# Changing a minibinder against a bacterial four helix bundle protein

The target is a four helix bundle protein from bacteria.

Target sequence: MAGKVAQLKDLEVYQLSTKLGEDVWNVVIHMDDFARSTLGKQWIRSADSVAANISEGFGRYFYKEHRLFLFYARGSLSETETWLQKSFKRGYISQELFNRLSKDIRNLRIKLNNYIHSIGKQTKIYLKEPDDNQMTTG

Starting binder: MTPSFLRGATPSQRRFIRLMVAAAREEAREAGRPEPEFSDADLESYYRSFLRVEAQTPPGEDPVRLFEEFLEE

A model of the two together, with the target as the first chain:
Amino acid sequence: MAGKVAQLKDLEVYQLSTKLGEDVWNVVIHMDDFARSTLGKQWIRSADSVAANISEGFGRYFYKEHRLFLFYARGSLSETETWLQKSFKRGYISQELFNRLSKDIRNLRIKLNNYIHSIGKQTKIYLKEPDDNQMTTG
Amino acid sequence: MTPSFLRGATPSQRRFIRLMVAAAREEAREAGRPEPEFSDADLESYYRSFLRVEAQTPPGEDPVRLFEEFLEE
Repeated sequence: MAGKVAQLKDLEVYQLSTKLGEDVWNVVIHMDDFARSTLGKQWIRSADSVAANISEGFGRYFYKEHRLFLFYARGSLSETETWLQKSFKRGYISQELFNRLSKDIRNLRIKLNNYIHSIGKQTKIYLKEPDDNQMTTG
Repeated sequence: MTPSFLRGATPSQRRFIRLMVAAAREEAREAGRPEPEFSDADLESYYRSFLRVEAQTPPGEDPVRLFEEFLEE
């Protein structure tokens, strides 16, 4: 039984992506006004989109819909890494912070890819509500 | 019957909704299940989800393209 969870809050990729979004927020809020309004804005948007897309897919009954939003989440994660790299190259973050966030993104990418692979193998469990039978009628 | 969100929808938004419906129907067929029905609320949910995806997408990029590539798997 491959990693089925009853609630979104208990899903590891959701927890990790939510933390990533908070970490990015906490970095960006200490940037100067120029950086916050340019690369910081994009970095927050992409980082928060990872968890948002995971959430969107989790609520979907059909596994193809679920996997689609997980693909969008993976795209947002890659964009987040791009903004991390730009923030580092432009001198807005330390080497230590760059290394830590890079490691977190790499770990999340691995877990997200594993989760994407697992979704096509079984019917998604709906969040504690017994409404799976509503989707089996045509 | 044409919900207001569909009358104002762009071609890309309409295509996303059609692709979502098609993917769900194909999944049901592959599993030997009855063809699913989609209420206006279900279709609006697809529309709203796509608005969020569009907001994430750089200008000149087509987020429906990833979905089409996914379906070709």

All structures and effects here come from comparing computed models of the complex, and none has been measured.

## Trial 1: Ser49

With arginine in place of the binder's Ser49, the complex is predicted to form far less readily. This helix 3 serine hydrogen bonds to target Glu56 and Arg60 and rests against target Phe69. The variant cannot be placed reliably on the target. Arginine could in principle pair with the glutamate, but it is probably too long for the site and would bring positive charge near target Arg60. The starting binder remains the parent sequence.

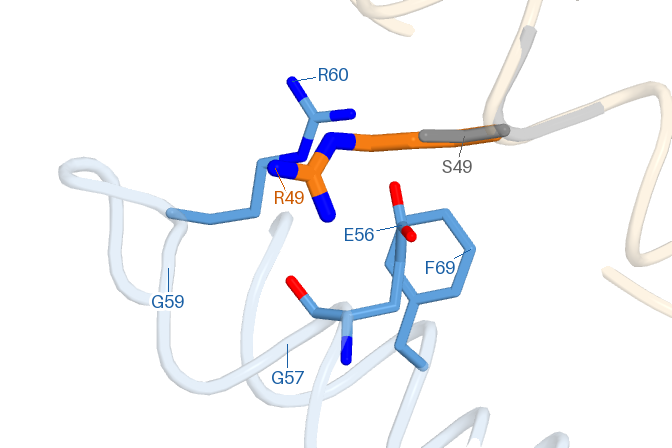
Arginine (orange) in place of Ser49 (gray), with the variant laid onto the earlier pose beside target Glu56, Arg60 and Phe69 (blue). Dashes in these pictures mark polar contacts in a single prediction; a bond that most other predictions lack is treated as absent in the text.

## Trial 2: Ala23

What happens to predicted binding with asparagine in place of Ala23 is that it stays put. On helix 2, the alanine only grazes target Lys64. Asparagine leans against that lysine, while binder Glu26 and Glu30 lose their salt bridges to it. The gain and losses may cancel, or these bridges may be worth little. The change is not kept.

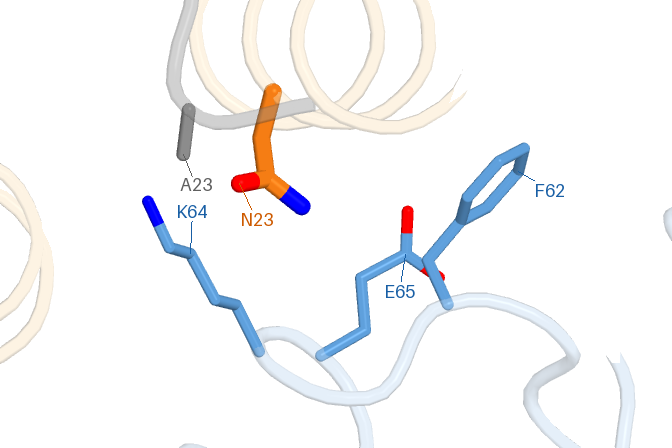
Asparagine in place of Ala23, with target Phe62, Lys64 and Glu65.

## Trial 3: Pro58 and Leu66

The modelled outcome of alanine in place of Pro58, together with isoleucine in place of Leu66, is a gain in binding. Loop position 58 has no lasting target contact before or after. On helix 4, Leu66 only brushes target Tyr72, whereas isoleucine sits against the ring, and the binder shifts on the target. Closer hydrophobic packing or a more flexible loop could be responsible, and this trial cannot separate them. Both changes enter the parent sequence.

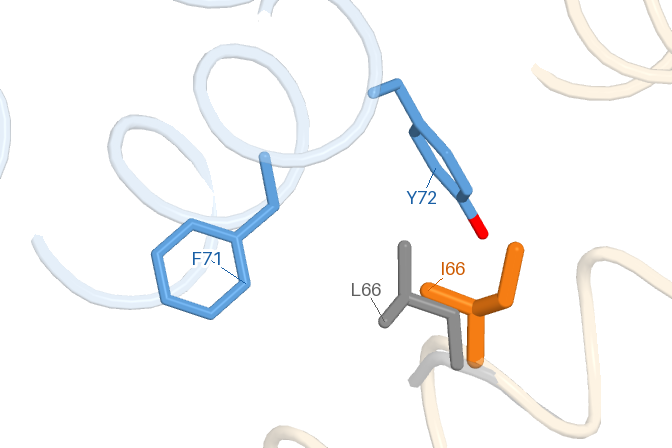
Isoleucine in place of Leu66, with target Phe71 and Tyr72.

## Trial 4: Val64 and Phe70

With glutamate in place of Val64 and leucine in place of Phe70, binding would be expected to weaken. Both sit on helix 4. Val64 lightly touches target Tyr72, while glutamate finds no steady partner. Phe70 spreads across target Lys64, Arg67, Leu68 and Phe71, of which leucine retains only Leu68. Binder Pro63 and Phe67 also lose their packing against target Tyr72 and Leu68, respectively. The pair seems to loosen this helix's hydrophobic hold, and is dropped.

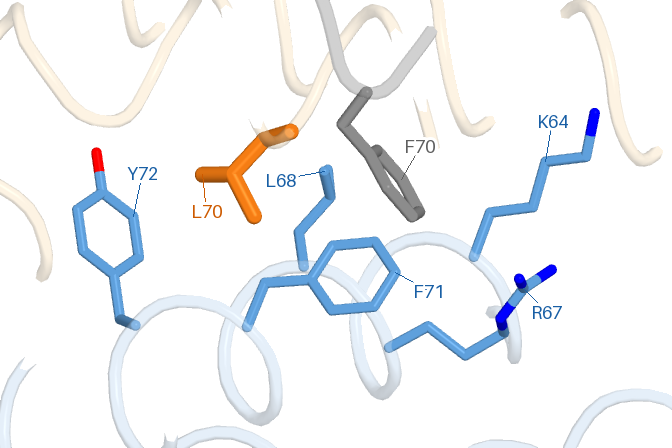
Leucine in place of Phe70, with target Lys64, Arg67, Leu68 and Phe71.

## Trial 5: Ser49

As for valine in place of Ser49, predicted binding suffers badly, and no dependable arrangement of the complex emerges. Valine is fairly small, but it is branched and has no hydroxyl to hydrogen bond with target Glu56 and Arg60. Taken with the arginine result, this suggests that the site needs a side chain that is both small and polar. Serine stays.

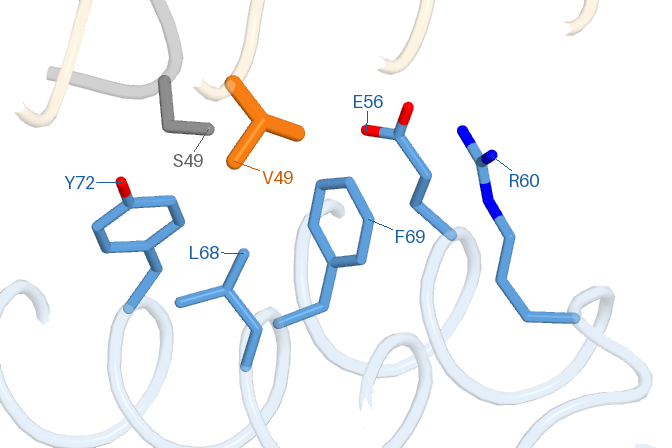
Valine in place of Ser49, with target Glu56, Arg60 and Phe69.

## Trial 6: Ser45

Upon putting aspartate in place of Ser45, the modelled complex forms more readily. The helix 3 serine hydrogen bonds to target Arg60, and aspartate turns that link into a salt bridge. A carboxylate suits arginine's positive guanidinium group, which probably outweighs binder Ser49 losing its contact with target Phe69. Asp45 joins the parent sequence.

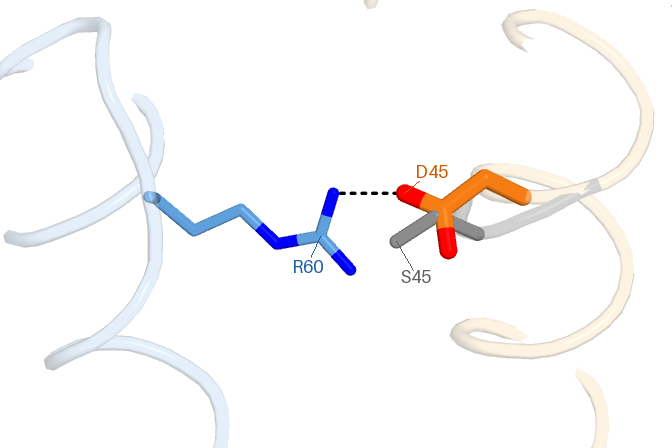
Aspartate in place of Ser45, with target Arg60.

## Trial 7: Val53

The predicted outcome of leucine in place of Val53 is a large loss of binding. From helix 3, valine nestles against target Phe69 and Tyr72. With leucine, the binder docks differently and this position meets target Phe71 instead. The likely reading is that the original site has no room for a longer side chain, even a hydrophobic one. Valine is retained.

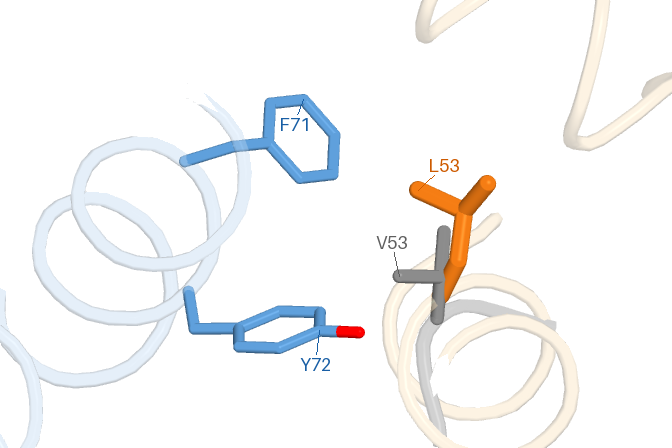
Leucine in place of Val53, with the old binder laid onto the new pose beside target Phe71 and Tyr72.

## Trial 8: Phe16

If isoleucine were put in place of Phe16, the prediction is that binding would be severely compromised. The helix 2 phenylalanine lies against target Leu68, and the variant has no trustworthy docking position. Isoleucine is hydrophobic too, so the ring's reach and flat shape may be what counts, either at the interface or in supporting the binder's fold. The change is discarded.

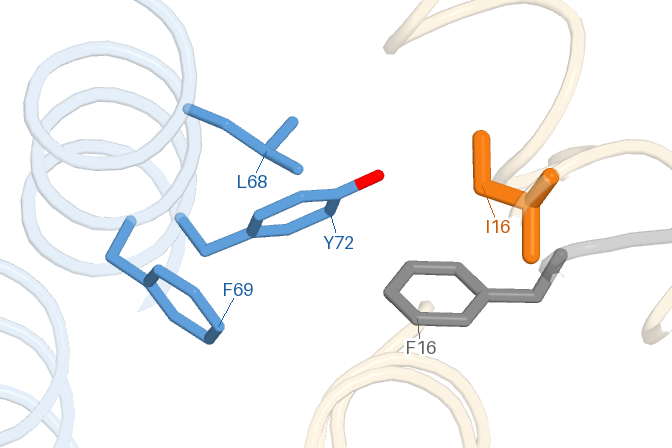
Isoleucine in place of Phe16, with target Leu68, Phe69 and Tyr72.

## Trial 9: Arg52

With alanine in place of Arg52, computed binding suffers greatly. This helix 3 arginine forms a salt bridge with target Glu56, although it also lies near the like charge of target Arg60. Alanine removes both the attraction and the repulsion, and makes no steady contact of its own. The bridge appears to be worth much more than the repulsion costs, and arginine stays.

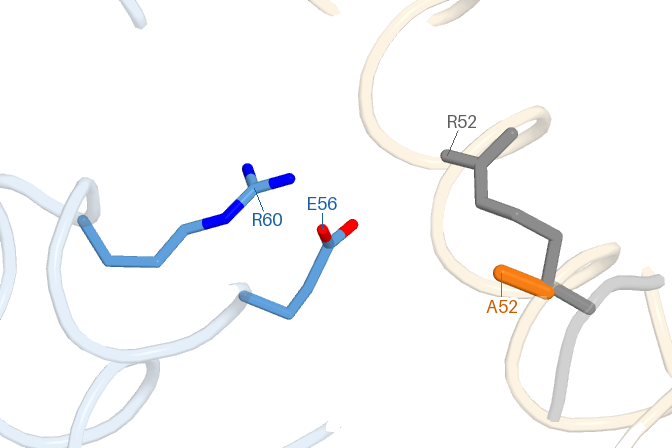
Alanine in place of Arg52, with target Glu56 and Arg60.

## Trial 10: Ala24

With isoleucine in place of Ala24, the complex is predicted to form less readily. The helix 2 alanine sits against target Phe62, and isoleucine also reaches target Glu65. Binder Glu27 gains contact with target Lys64, and binder Ser49 with target Phe69, but binder Glu61 comes near the like charge of target Glu79. That repulsion, or hydrophobic bulk crowding target Glu65, may outweigh the added packing. The parent sequence is unchanged.

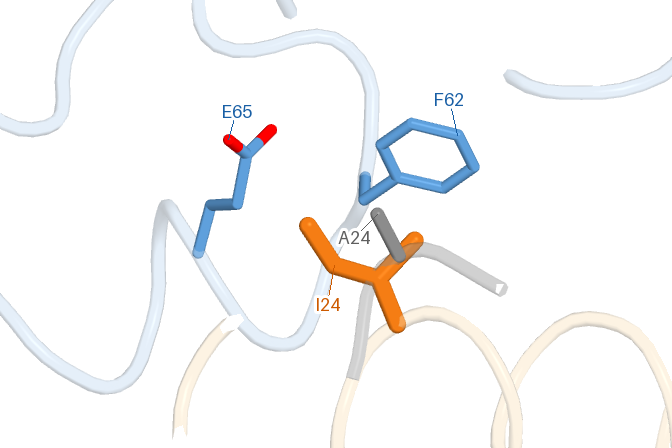
Isoleucine in place of Ala24, with target Phe62 and Glu65.

## Trial 11: Glu30 and Phe70

What happens to modelled binding with alanine in place of Glu30 and leucine in place of Phe70 is that it goes down sharply. Alanine removes a helix 2 salt bridge to target Lys64. Leucine also loses touch with that lysine, though it retains target Arg67, Leu68 and Phe71. A new salt bridge from binder Glu73 to target Arg67 evidently does not compensate. Leu70 has now appeared in two losing pairs, which casts suspicion on it without isolating it. Neither change is kept.

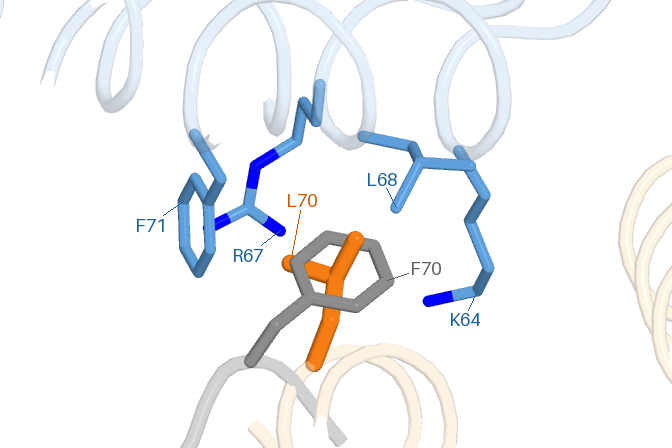
Leucine in place of Phe70, beside target Lys64, Arg67, Leu68 and Phe71.

## Trial 12: Phe67

The computed outcome of alanine in place of Phe67 is a large gain in binding. Even without the ring, this helix 4 position contacts target Leu68. Meanwhile, binder Ser49 regains its contact with target Phe69, and binder Gln56 adds a backbone hydrogen bond with the target's own Ser49. Phenylalanine was plausibly bulkier than the spot needs, so trimming it lets neighbouring helix 3 settle onto the target. Ala67 is carried forward.

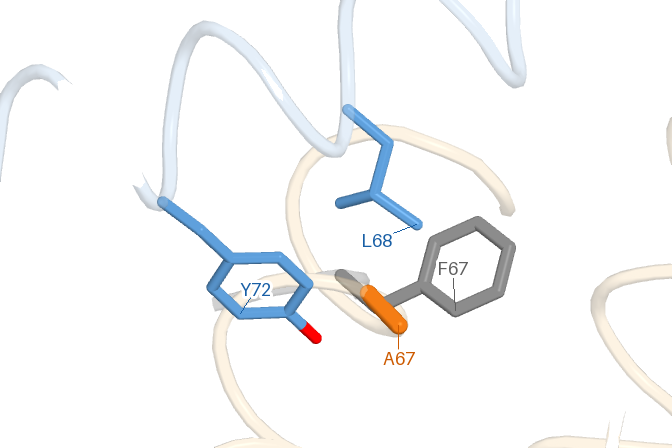
Alanine in place of Phe67, with target Leu68 and Tyr72.

## Trial 13: Ala58 and Leu71

With glutamine in place of Ala58 and isoleucine in place of Leu71, binding would be expected to decline. The loop glutamine rests against target Glu79, which alanine hardly reaches. On helix 4, Leu71 contacts target Lys64 and Leu68, whereas isoleucine only skims the latter.

Elsewhere, binder Gln56 trades its hydrogen bonding with target Ser49 for target Asn53, and binder Glu27 and Arg33 pick up target Tyr126. The new contacts seem not to repay those lost, though neither change can be blamed alone. Both are dropped.

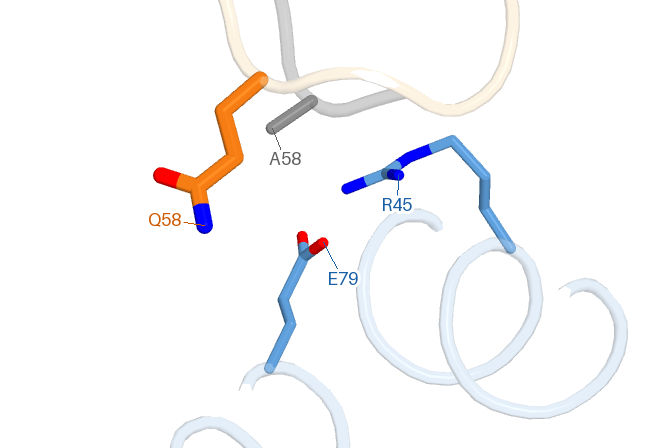
Glutamine in place of Ala58, with target Arg45 and Glu79.

## Trial 14: Ala24 and Leu71

As for valine in place of Ala24 with tryptophan in place of Leu71, predicted binding suffers. Valine keeps target Phe62 and adds target Glu65, as isoleucine does at this position, and binder Ala23 now meets target Lys64. Tryptophan contacts target Lys64 and Leu68, just as leucine does. Crowding at position 24 would fit trial 10, but the bulky tryptophan may also contribute. The parent sequence stands.

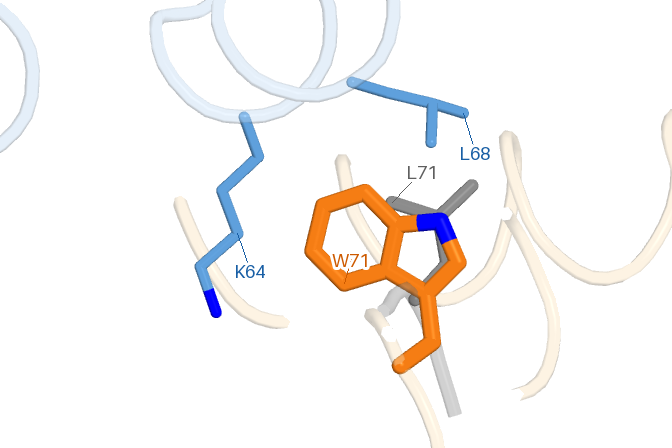
Tryptophan in place of Leu71, with target Lys64 and Leu68.

## Trial 15: Gln56

Upon putting tyrosine in place of Gln56, the modelled complex forms about as readily. This helix 3 position keeps its backbone hydrogen bond with target Arg45 but gives up hydrogen bonding to target Ser49. In return, the ring lies across target Arg45, Asp48, Ser49 and Ala52. Broader packing appears to be a roughly even trade for the polar links. Glutamine is retained.

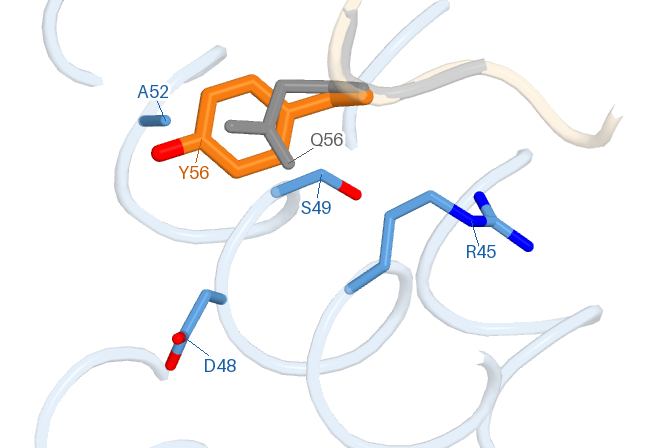
Tyrosine in place of Gln56, with target Arg45, Asp48, Ser49 and Ala52.

## Trial 16: Ile66

What happens to predicted binding with leucine in place of Ile66 is that it holds steady. The restored leucine contacts target Tyr72, as isoleucine does, and also target Phe71. Either hydrophobic isomer seems to suit these rings in the present parent sequence, which cautions against crediting isoleucine alone for trial 3. Ile66 stays.

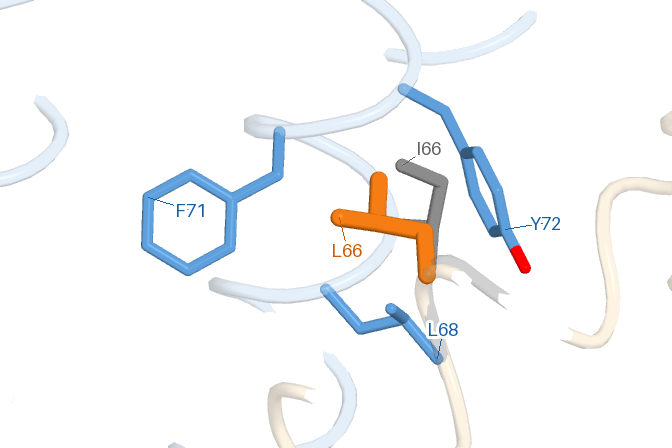
Leucine in place of Ile66, with target Leu68, Phe71 and Tyr72.

## Trial 17: Glu37 and Ala55

The predicted outcome of isoleucine in place of Glu37 and threonine in place of Ala55 is no real change in binding. The loop glutamate only brushes target Gln134 and Met135, and isoleucine has no lasting partner. On helix 3, either residue at position 55 just grazes target Arg45. Both positions look peripheral, and binder Gln56 loses its backbone hydrogen bond with target Ser49 at no evident cost. The pair is not adopted.

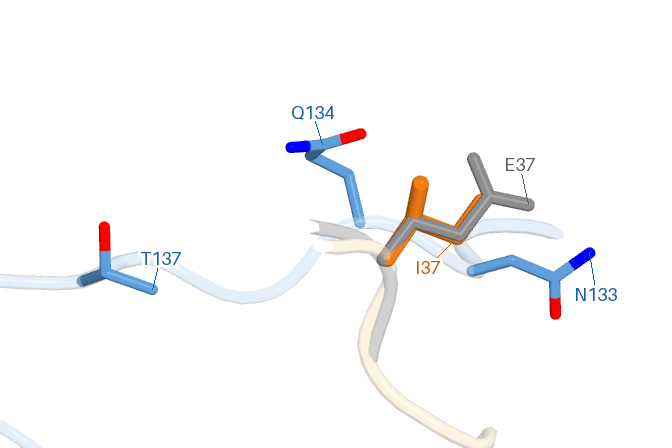
Isoleucine in place of Glu37, with target Asn133, Gln134 and Thr137.

## Trial 18: Met20

If tyrosine were put in place of Met20, binding would be expected to fall steeply. The helix 2 methionine lies along target Glu65. Tyrosine also reaches target Leu68, but the binder shifts, with its Phe16 meeting target Tyr72 and its Gln56 losing the backbone hydrogen bond with target Ser49. A rigid ring probably cannot fit where flexible methionine does without displacing the rest of the interface. Methionine stays.

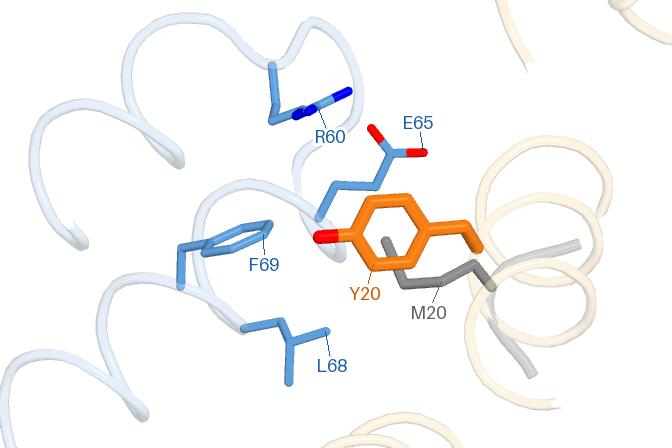
Tyrosine in place of Met20, with target Arg60, Glu65, Leu68 and Phe69.

## Trial 19: Ala24

With isoleucine in place of Ala24, now in a parent sequence carrying Ala67, computed binding suffers. Isoleucine again touches target Glu65 as well as Phe62, and binder Glu27 gains contact with target Lys64. The repulsion near target Glu79 seen in trial 10 does not newly appear here, so excess bulk at position 24 is the more consistent explanation. Alanine is kept.

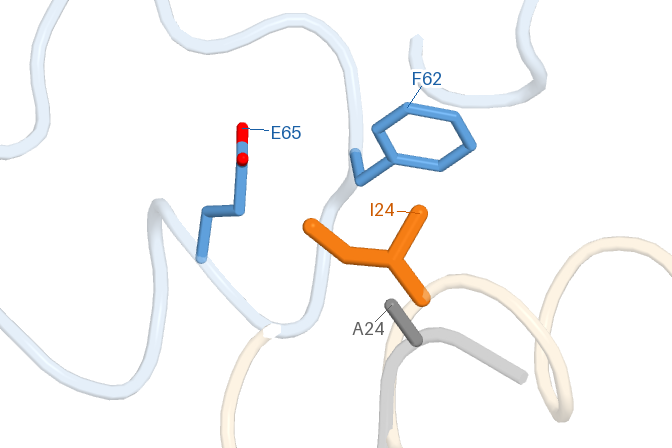
Isoleucine in place of Ala24, beside target Phe62 and Glu65.

## The final design and what the target wants

The best design is the parent sequence from trial 12, which is predicted to bind far better than the starting binder. It has aspartate in place of Ser45, alanine in place of Pro58, isoleucine in place of Leu66 and alanine in place of Phe67.

Final binder: MTPSFLRGATPSQRRFIRLMVAAAREEAREAGRPEPEFSDADLEDYYRSFLRVEAQTAPGEDPVRIAEEFLEE

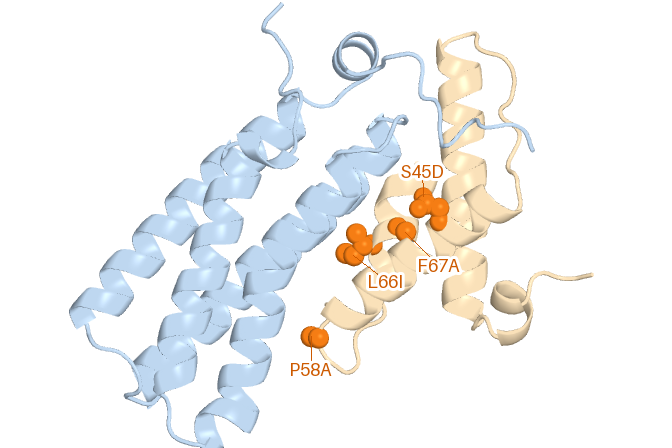
The whole final complex, with the target pale blue, the binder pale orange and the side chains that differ from the start as orange spheres.

At target Glu56 and Arg60, the predictions favor closely matched polar partners on binder helix 3: an acid at position 45, a small hydrogen-bonding serine at 49 and an arginine at 52.

Over the hydrophobic patch of target Leu68, Phe69, Phe71 and Tyr72, they favor nonpolar side chains of particular sizes. On the binder, that means a ring at 16, a compact valine at 53, isoleucine or leucine at 66, and alanine rather than phenylalanine at 67. Binder Phe70 and Leu71 look worth keeping, although they are only ever changed alongside another position. Near target Phe62 and Glu65, the models prefer the binder's small Ala24 and flexible Met20, while its Glu27 hydrogen bonds to the backbone of target Tyr63 and Lys64.

Binder positions 23, 37, 55 and 56 tolerate the changes tried. The predictions argue against extra bulk at 20, 24, 49 or 53, and against removing the ring at 16 or the charge at 52, even when a replacement touches more of the target.